# Mutating a Two-Helix Minibinder Against a SlyX Homolog

The target is the protein SlyX homolog from Neisseriales.

Target sequence: MEALENRIIELEIQTAFQADLIDSLNDTVAKMQQTLDLQQEQLRLLYRRINDKSADGGQNEAYSLRDEIPPHY

Starting binder, the first parent sequence: SIEILRELRSVLIEIRRALRRIMGIERARRALARGGGSARSVRRQMQLSQEEKQEVRILRRLIRQYKRLARRLARRRRRAS

This is the structural model for those sequences.
Amino acid sequence: MEALENRIIELEIQTAFQADLIDSLNDTVAKMQQTLDLQQEQLRLLYRRINDKSADGGQNEAYSLRDEIPPHY
Amino acid sequence: SIEILRELRSVLIEIRRALRRIMGIERARRALARGGGSARSVRRQMQLSQEEKQEVRILRRLIRQYKRLARRLARRRRRAS
């Protein structure tokens, strides 16, 4: 009983320390959602521009994607 | 309850796995972004970005599940004391 009780206490302590990390992660994930929506729009516009230049005989293969906004955890 | 704690641990494991998948997708997409600006490369980046969005949705669901379980555990501790 004492050994099982100690395991339960240990897990409860670990859970409490994780709560702040989980709240921080929740905020980061909300920002990631917004960043990915913007990224998809920018990629869509870039793809359209490349196709328009191809139809007009352009050969601009250079990509100009804005720098990634990497998640900072 | 031991069952709530067991579920919390399981959800944390899944959160960690989702994070690893997201980081891998971002790494692959950044490599394509540096390699060149062909239409094929941009299409692949769009596919990876969509896959990452799906993983973020999974991660968000897991975070909500974790927070619900943590609130249930906290309520039980207050009632027991």
């Amino acid at each position: 009983m004492e050994a099982l009780e100690n395991r339960i206490i240990e897990l409860e302590i670990q859970t409490a320390f994780q709560a702040d990390l989980i709240d921080s992660l929740n905020d980061t994930v909300a920002k990631m959602q917004q960043t990915l929506d913007l990224q998809q729009e920018q990629l869509r516009l870039l793809y359209r521009r490349i196709n328009d230049k191809s139809a007009d005989g352009g050969q601009n293969e250079a990509y100009s994607l804005r720098d990634e906004i990497p998640p900072h955890y | 309850s031991i069952e709530i704690l067991r579920e919390l641990r399981s959800v944390l494991i899944e959160i960690r796995r989702a994070l690893r998948r997201i980081m891998g997708i971002e790494r692959a997409r950044r490599a394509l972004a540096r390699g060149g600006g062909s239409a094929r490369s941009v299409r692949r980046q769009m596919q990876l970005s969509q896959e990452e969005k799906q993983e973020v949705r999974i991660l968000r669901r897991l975070i909500r599940q974790y927070k619900r379980l943590a609130r249930r555990l906290a309520r039980r501790r207050r009632r027991a004391s």

Every structure and every binding outcome below was calculated by computer; none was measured at the bench.

## 1. Arginine 9 to glutamine

Scoring of arginine 9 to glutamine against the target placed it level with the parent sequence, by prediction, so the parent was kept. Residue 9 lies on the binder's first helix. The arginine had no steady contact with the target, and the glutamine only grazed target Leu11. Swapping a charged side chain for a neutral polar one probably mattered little because neither had a firm partner.

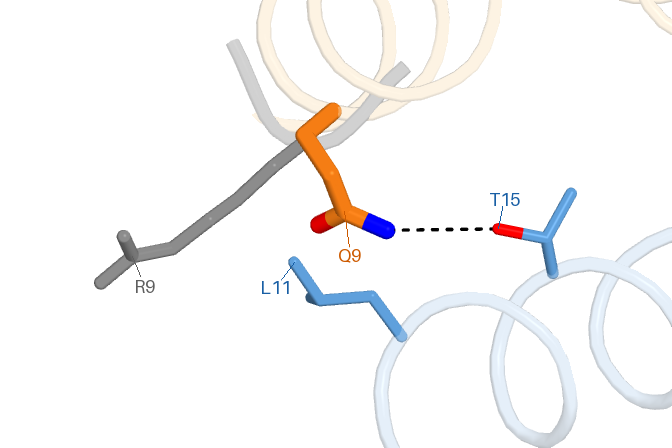
Close-up of arginine 9 to glutamine, with the old side chain gray, the new one orange, and target residues Leu11 and Thr15 blue. These views use one predicted model apiece and draw its polar contacts as dashes; the text goes by what most predictions agree on, which may be fewer bonds.

## 2. Glutamine 45 to tryptophan and lysine 53 to tryptophan

With glutamine 45 to tryptophan and lysine 53 to tryptophan, the predicted association of this binder with the target seemed to deteriorate badly, and the parent sequence stayed. Both positions are on the second helix. Gln45 had packed on target Leu43; Trp45 moved to target Gln39, Ile69 and Pro70. Lys53 had made a salt bridge with target Asp37; Trp53 kept only a hydrogen bond there, while packing on target Leu36 and Gln40. Elsewhere, binder Ile22 lost target Met32 and binder Val42 lost target Leu43. Tryptophan carries no charge to pair with Asp37, which may have contributed, but the double mutant cannot say which mutation did the harm.

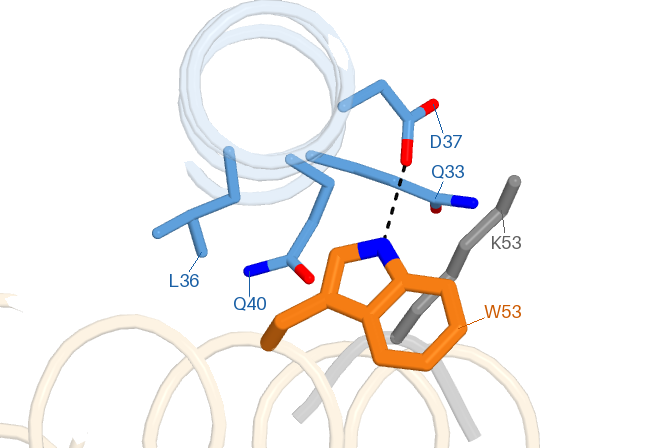
Close-up of lysine 53 to tryptophan, with target residues Gln33, Leu36, Asp37 and Gln40.

## 3. Alanine 39 to glutamate

So here's how the alanine 39 to glutamate mutant came out: it was predicted to bind the target about the same, and the parent sequence was retained. Residue 39 sits near the start of the second helix. Ala39 had packed on target Tyr47. Glu39 kept that packing, added a hydrogen bond to Tyr47 and reached target Ile50. Nearby, though, binder Val42 lost its packing on target Leu43, and binder Arg43 lost Tyr47. The new contacts may simply have been offset by those losses.

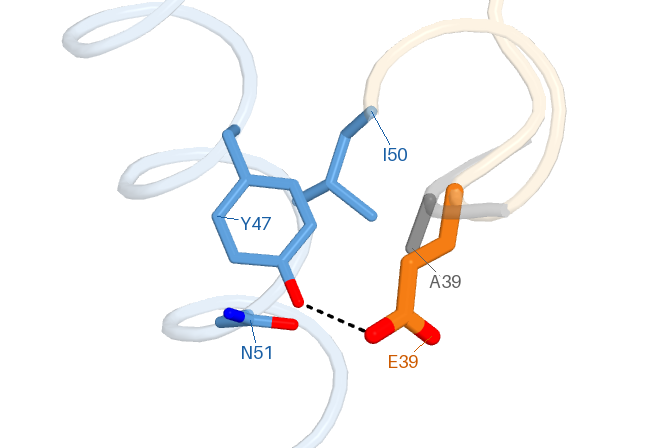
Close-up of alanine 39 to glutamate, with target residues Tyr47, Ile50 and Asn51.

## 4. Alanine 39 to valine

Alanine 39 to valine seemed to leave predicted affinity intact, so the parent sequence did not change. This mutant tested a larger nonpolar side chain at the same position. Val39 still packed on target Tyr47 and also touched target Ile50, as a bigger hydrophobic group plausibly would. Against that, binder Leu5 no longer packed on target Leu11, nor binder Val42 on target Leu43. Alanine, glutamate and valine thus came out alike here, which suggests that the position is tolerant.

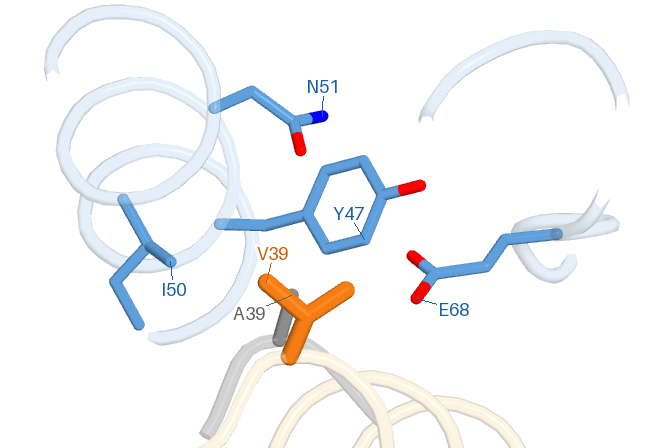
Close-up of alanine 39 to valine, the old binder laid onto the new pose, with target residues Tyr47, Ile50, Asn51 and Glu68.

## 5. Glutamate 52 to aspartate

Basically, glutamate 52 to aspartate pushed predicted binding nowhere, and the parent sequence was kept. Residue 52 is on the second helix, where Glu52 packed on target Leu36. Asp52, one carbon shorter, packed on the same leucine. The mutation also preserved the negative charge, so a level result is unsurprising. One contact appeared nearby, binder Val56 on target Gln33, with no visible benefit.

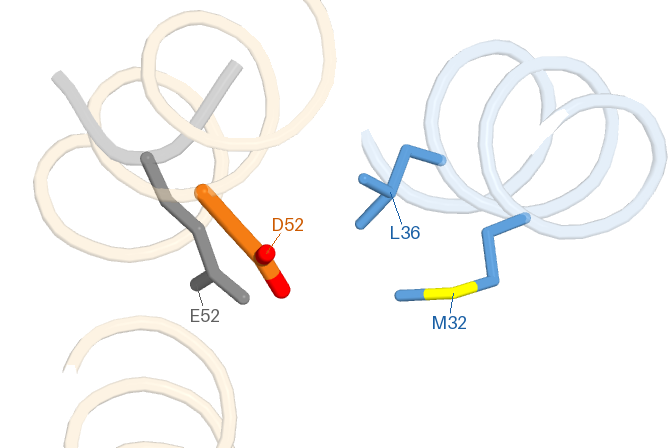
Close-up of glutamate 52 to aspartate, with target residues Met32 and Leu36.

## 6. Valine 42 to proline and lysine 67 to arginine

Scoring of valine 42 to proline with lysine 67 to arginine against the target placed the pair far below the parent sequence, by prediction, and the parent remained. Both residues are on the second helix. Val42 had packed on target Leu43, Leu46 and Tyr47; Lys67 had packed on target Ile22 and formed a salt bridge with target Asp23. The mutant's placement on the target was too uncertain for its new contacts to be read. Proline tends to disrupt helices, so it is the likelier culprit, since arginine keeps lysine's positive charge. That remains an inference, as neither mutation was tried alone.

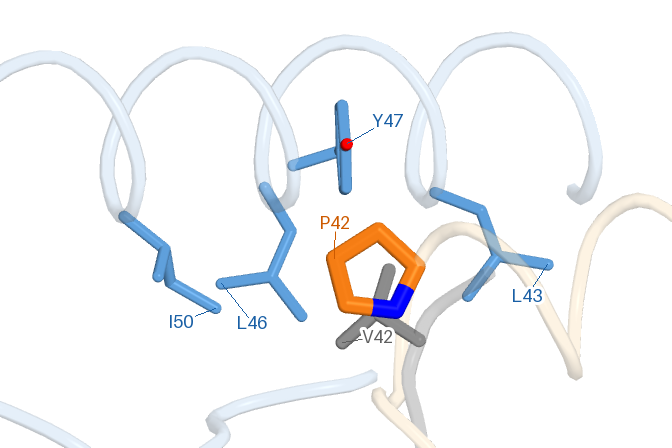
Close-up of valine 42 to proline, the mutant laid onto the earlier design's pose, with target residues Leu43, Leu46, Tyr47 and Ile50.

## 7. Glutamine 45 to leucine, leucine 59 to glutamine and arginine 60 to glutamate

With glutamine 45 to leucine, leucine 59 to glutamine and arginine 60 to glutamate together, the predicted association with the target seemed to deteriorate severely; the parent sequence stood. All three positions are on the second helix, and each kept its old packing: residue 45 on target Leu43, residues 59 and 60 on target Val29. The visible losses were on the first helix, where binder Leu19 let go of target Leu25, Ile22 of Met32, and Arg29 of Gln39. Placing a polar glutamine against Val29 could be costly, but the three effects cannot be separated.

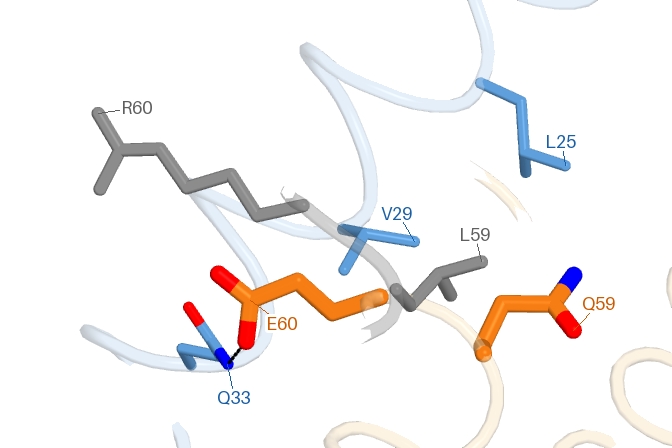
Close-up of leucine 59 to glutamine and arginine 60 to glutamate, with target residues Leu25, Val29 and Gln33.

## 8. Glutamine 45 to threonine

So here's the deal with the glutamine 45 to threonine mutant: it was predicted to bind the target far worse, and the parent sequence was kept. This was a single mutation, so the drop belongs to it. Thr45 still packed on target Leu43, as Gln45 had. Around it, however, binder Arg29 lost its packing on target Gln39, Ser49 lost its hydrogen bond to that same residue, and Val42 lost Leu43. Threonine is shorter than glutamine and branched, and may fill this spot less well.

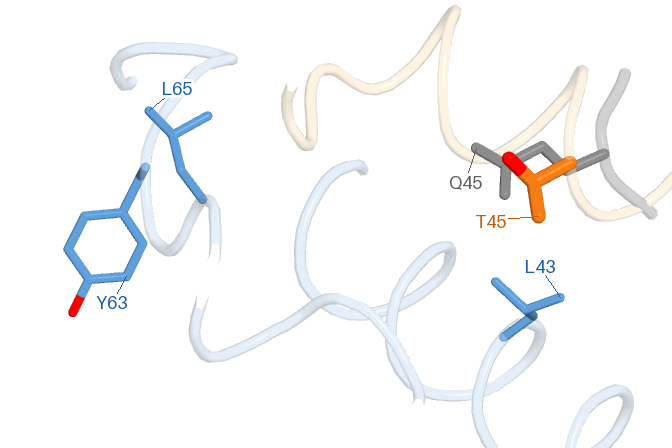
Close-up of glutamine 45 to threonine, with target residues Leu43, Tyr63 and Leu65.

## 9. Isoleucine 22 to serine, isoleucine 63 to tyrosine and tyrosine 66 to phenylalanine

Isoleucine 22 to serine, isoleucine 63 to tyrosine and tyrosine 66 to phenylalanine together seemed to diminish predicted affinity, so the parent sequence was unchanged. On the first helix, Ile22 had packed on target Met32; Ser22 instead formed a hydrogen bond to target Tyr73. On the second, Ile63 had packed on target Leu25, Asn26 and Val29, while Tyr63 packed on Ile22 and Asn26 and hydrogen-bonded to Asp23. Tyr66 had packed on target Ile22 and hydrogen-bonded to the backbone of Thr15; Phe66 packed on Ala19 and Ile22. Lost hydrophobic packing at residue 22 may have hurt, but the blame cannot be divided.

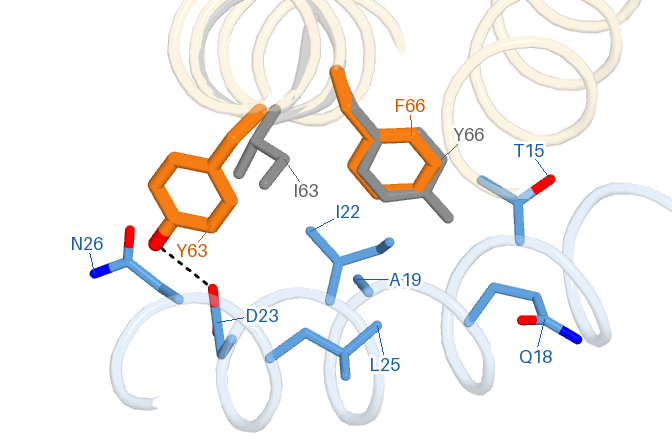
Close-up of isoleucine 63 to tyrosine and tyrosine 66 to phenylalanine, with target residues Thr15, Gln18, Ala19, Ile22, Asp23, Leu25 and Asn26.

## 10. Arginine 34 to glutamate

Basically, arginine 34 to glutamate pushed predicted binding nowhere, and the parent sequence held its place. Residue 34 is at the end of the first helix. Neither the arginine nor the glutamate had a steady target contact, so even a reversal of charge probably had little to act on. The only gain was distant: binder Val56 packed on target Gln33.

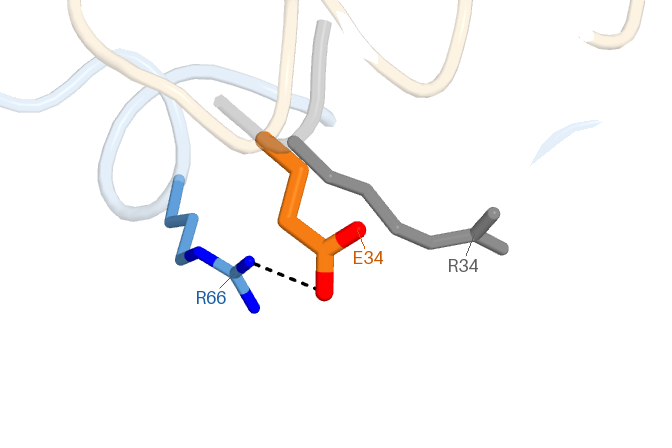
Close-up of arginine 34 to glutamate, with target residue Arg66.

## 11. Leucine 12 to phenylalanine and arginine 60 to lysine

Scoring of leucine 12 to phenylalanine with arginine 60 to lysine against the target placed the pair above the running best, by prediction, and this double mutant became the parent sequence. On the first helix, Leu12 had packed on target Gln18; Phe12 kept that contact and added target Ile22. On the second, Arg60 had packed on target Val29; Lys60 did so too and gained a hydrogen bond to target Gln33. Phenylalanine's larger hydrophobic surface plausibly suits Ile22, but the two contributions were not isolated.

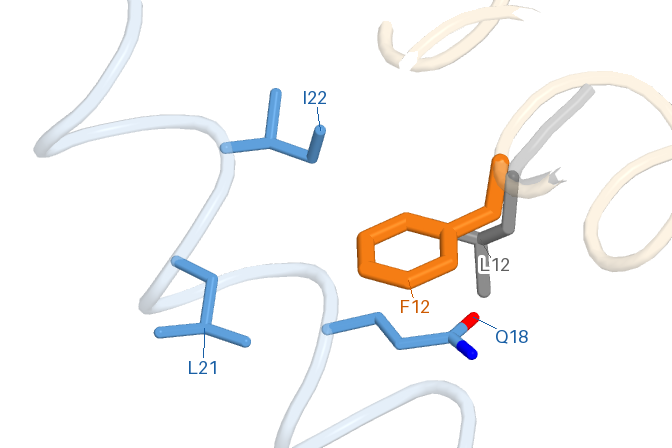
Close-up of leucine 12 to phenylalanine, with target residues Gln18, Leu21 and Ile22.

## 12. Glutamine 45 to tryptophan

With glutamine 45 to tryptophan, now alone and in the new parent sequence, the predicted association with the target seemed to deteriorate greatly; the parent was kept. Trp45 held on to target Leu43 and added Gln39 and Ile69. Yet binder Arg29 lost Gln39, Ala39 lost Tyr47, and Val42 lost Leu46. Tryptophan's bulk may have forced neighbors out of place. The mutation was harmful by itself here, so it could also account for much of the drop seen when it was paired with tryptophan 53.

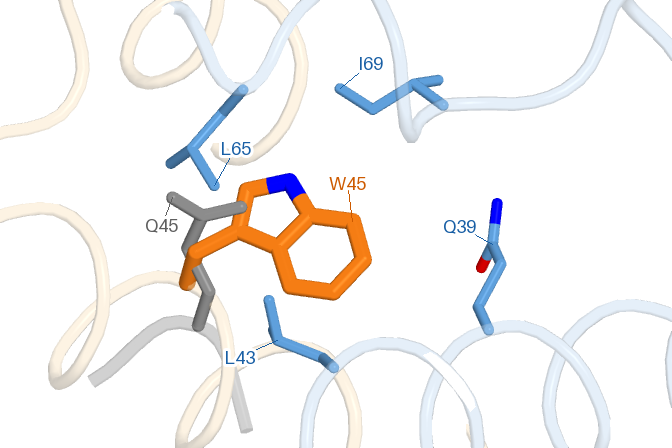
Close-up of glutamine 45 to tryptophan, with target residues Gln39, Leu43, Leu65 and Ile69.

## 13. Arginine 9 to glutamine, in the new parent

So here's the deal with the arginine 9 to glutamine mutant in this parent: it was predicted to bind the target better, and it became the parent sequence. Arg9 had merely brushed target Leu11 and Gln14. Gln9 packed on Leu11 and formed hydrogen bonds to target Thr15 and Gln18. A neutral polar side chain plausibly suits those polar neighbors. The same mutation had been level in the starting sequence, where it found no such hydrogen bonds, so its value appears to depend on the surrounding sequence.

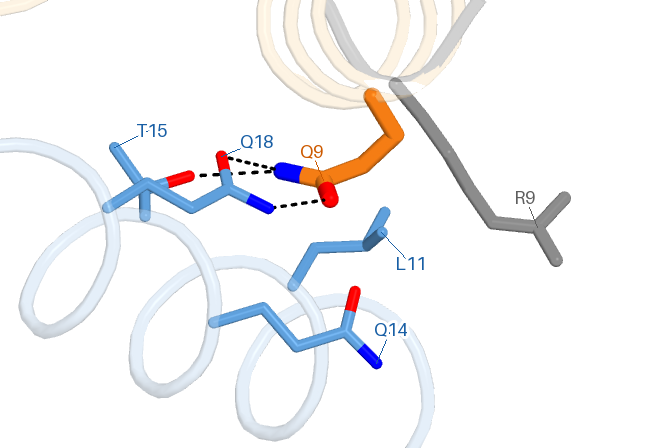
Close-up of arginine 9 to glutamine, with target residues Leu11, Gln14, Thr15 and Gln18.

## 14. Valine 56 to alanine and arginine 77 to lysine

Valine 56 to alanine with arginine 77 to lysine seemed to leave predicted affinity intact, and the parent sequence stayed. Both are on the second helix. Val56 had packed on target Met32, Gln33 and Leu36, whereas the smaller Ala56 made only weak contact with them and Val29. Arg77 had packed on target Glu12 and formed a salt bridge with it; Lys77, also positively charged, kept the salt bridge. Binder Ile22 regained target Met32, which may have offset the thinner packing at residue 56.

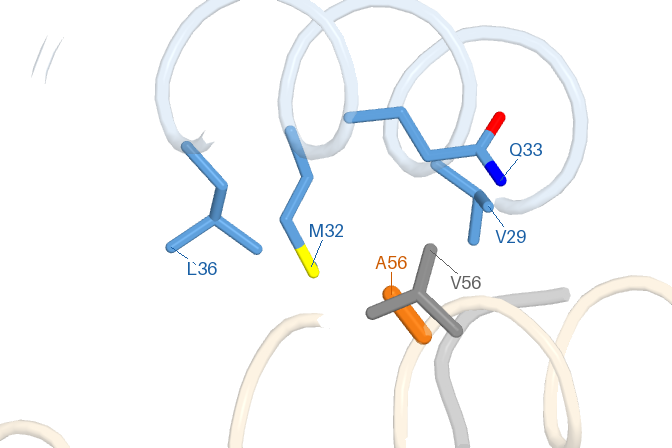
Close-up of valine 56 to alanine, with target residues Val29, Met32, Gln33 and Leu36.

## 15. Isoleucine 22 to leucine, tyrosine 66 to serine and lysine 67 to serine

Basically, isoleucine 22 to leucine, tyrosine 66 to serine and lysine 67 to serine pushed predicted binding downward, and the parent sequence was retained. Leu22 packed on target Met32, where Ile22 had only skimmed Tyr73. Tyr66 had packed on target Ile22 and hydrogen-bonded to Gln18; Ser66 scarcely met Ala19 and Ile22. Lys67 had packed on Ile22 and made a salt bridge with Asp23; Ser67 kept just a hydrogen bond to Asp23. Losing an aromatic ring and a positive charge from this patch is a plausible cause, though the shares are unknown.

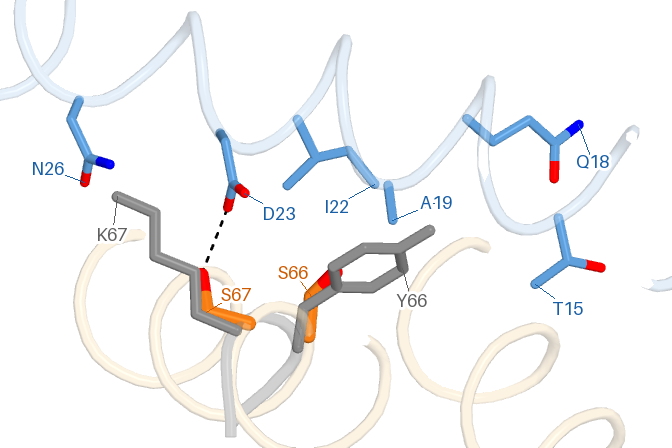
Close-up of tyrosine 66 to serine and lysine 67 to serine, with target residues Thr15, Gln18, Ala19, Ile22, Asp23 and Asn26.

## 16. Glutamine 9 to asparagine, arginine 30 to lysine and glutamate 52 to leucine

Scoring of glutamine 9 to asparagine, arginine 30 to lysine and glutamate 52 to leucine against the target placed the trio below the parent sequence, by prediction, and the parent remained. Asn9 kept its packing on target Leu11 and its hydrogen bond to Gln18 but lost the one to Thr15, perhaps because asparagine is shorter. Arg30, on the first helix, had skimmed target His72; Lys30 had no steady contact. Leu52 packed on target Leu36, just as Glu52 had. The contacts do not show which mutation mattered most.

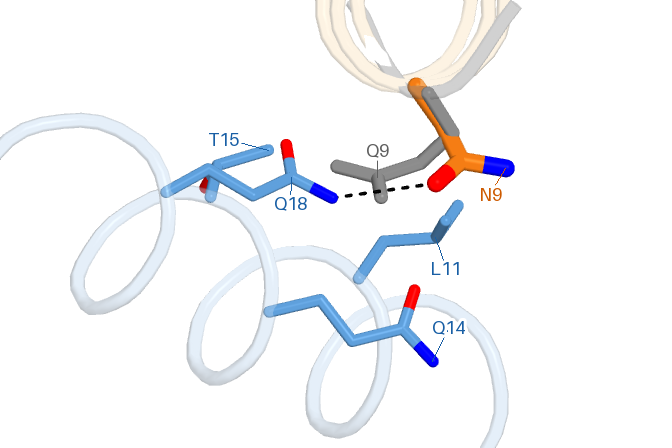
Close-up of glutamine 9 to asparagine, with target residues Leu11, Gln14, Thr15 and Gln18.

## 17. Leucine 8 to methionine and lysine 53 to serine

With leucine 8 to methionine and lysine 53 to serine, the predicted association with the target seemed to hold, and the parent sequence was kept. On the first helix, Leu8 had just touched target Thr15, while Met8 packed on it. On the second, Lys53 had a salt bridge with target Asp37 and a hydrogen bond to Gln40; Ser53, uncharged, kept only the latter. Binder Ser49 gained hydrogen bonds to Gln40, which may have compensated for the missing salt bridge.

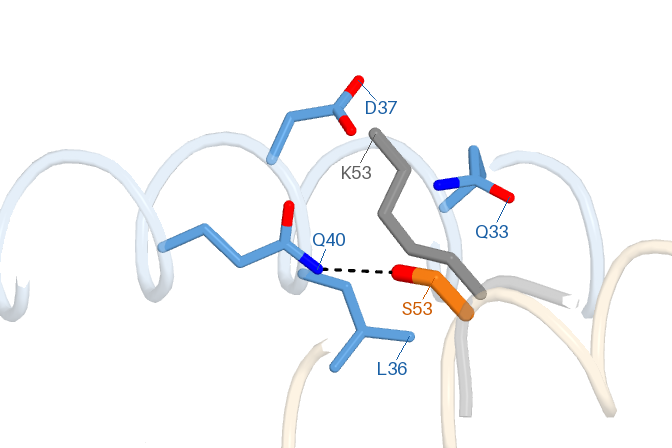
Close-up of lysine 53 to serine, with target residues Gln33, Leu36, Asp37 and Gln40.

## 18. Glutamine 45 to methionine, serine 49 to threonine and tyrosine 66 to tryptophan

So here's how the glutamine 45 to methionine, serine 49 to threonine and tyrosine 66 to tryptophan mutant came out: it was predicted to bind the target better, and it became the parent sequence. Met45 packed on target Leu43, as Gln45 had. Ser49 had hydrogen-bonded to target Gln39; Thr49 packed on Gln40 instead. Tyr66 had packed on target Ile22 and hydrogen-bonded to Gln18; Trp66 packed on Thr15, Gln18, Ala19 and Ile22. The larger aromatic surface is a plausible source of the gain, but the three mutations were not separated.

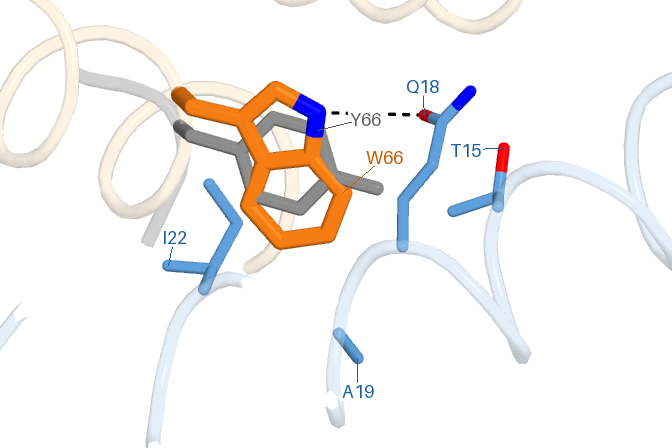
Close-up of tyrosine 66 to tryptophan, with target residues Thr15, Gln18, Ala19 and Ile22.

## The final design

The last parent sequence was the best overall, and was predicted to bind far better than the starting binder. It carries glutamine 9, phenylalanine 12, methionine 45, threonine 49, tryptophan 66 and lysine 60.

Final binder: SIEILRELQSVFIEIRRALRRIMGIERARRALARGGGSARSVRRMMQLTQEEKQEVRILKRLIRQWKRLARRLARRRRRAS

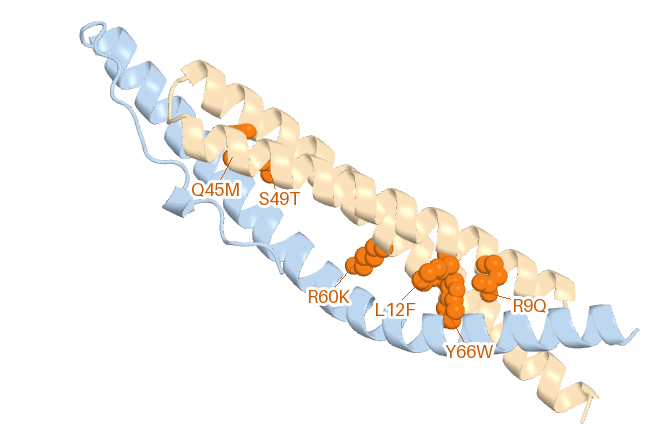
The whole final complex, with the target pale blue, the binder pale orange, and the side chains that differ from the start shown as orange spheres.

## What this target wants from a binder

The predictions favor two helices that set hydrophobic side chains against the target's nonpolar residues, with polar or charged groups at the matching spots. On the first helix, binder Phe12 met target Gln18 and Ile22, and Gln9 met Leu11, Thr15 and Gln18. Glutamine at 9 helped only in the later parent, and asparagine there came in a losing trio.

On the second helix, Val42 and Met46 packed around target Leu43, Leu46 and Tyr47, while Leu59 and Ile63 covered Leu25 and its neighbors. Position 66 seems to want a broad aromatic side chain: tryptophan came with a gain, serine and phenylalanine with losses, always alongside other mutations. Lysine suited position 60 near Val29 and Gln33, and positive charge at 77 faced Glu12. The salt bridge from Lys53 to Asp37 looked helpful but replaceable.

Position 45, against Leu43, was the most sensitive. Tryptophan and threonine were each strongly unfavorable alone, and leucine failed in a group; glutamine and methionine, both long and unbranched, fared best. Contact with Leu43 alone did not predict success, since every one of these side chains could make it.

The predictions advise against tryptophan or threonine at 45, and caution against proline within the second helix. Positions 34 and 39 tolerated change and offered little to gain.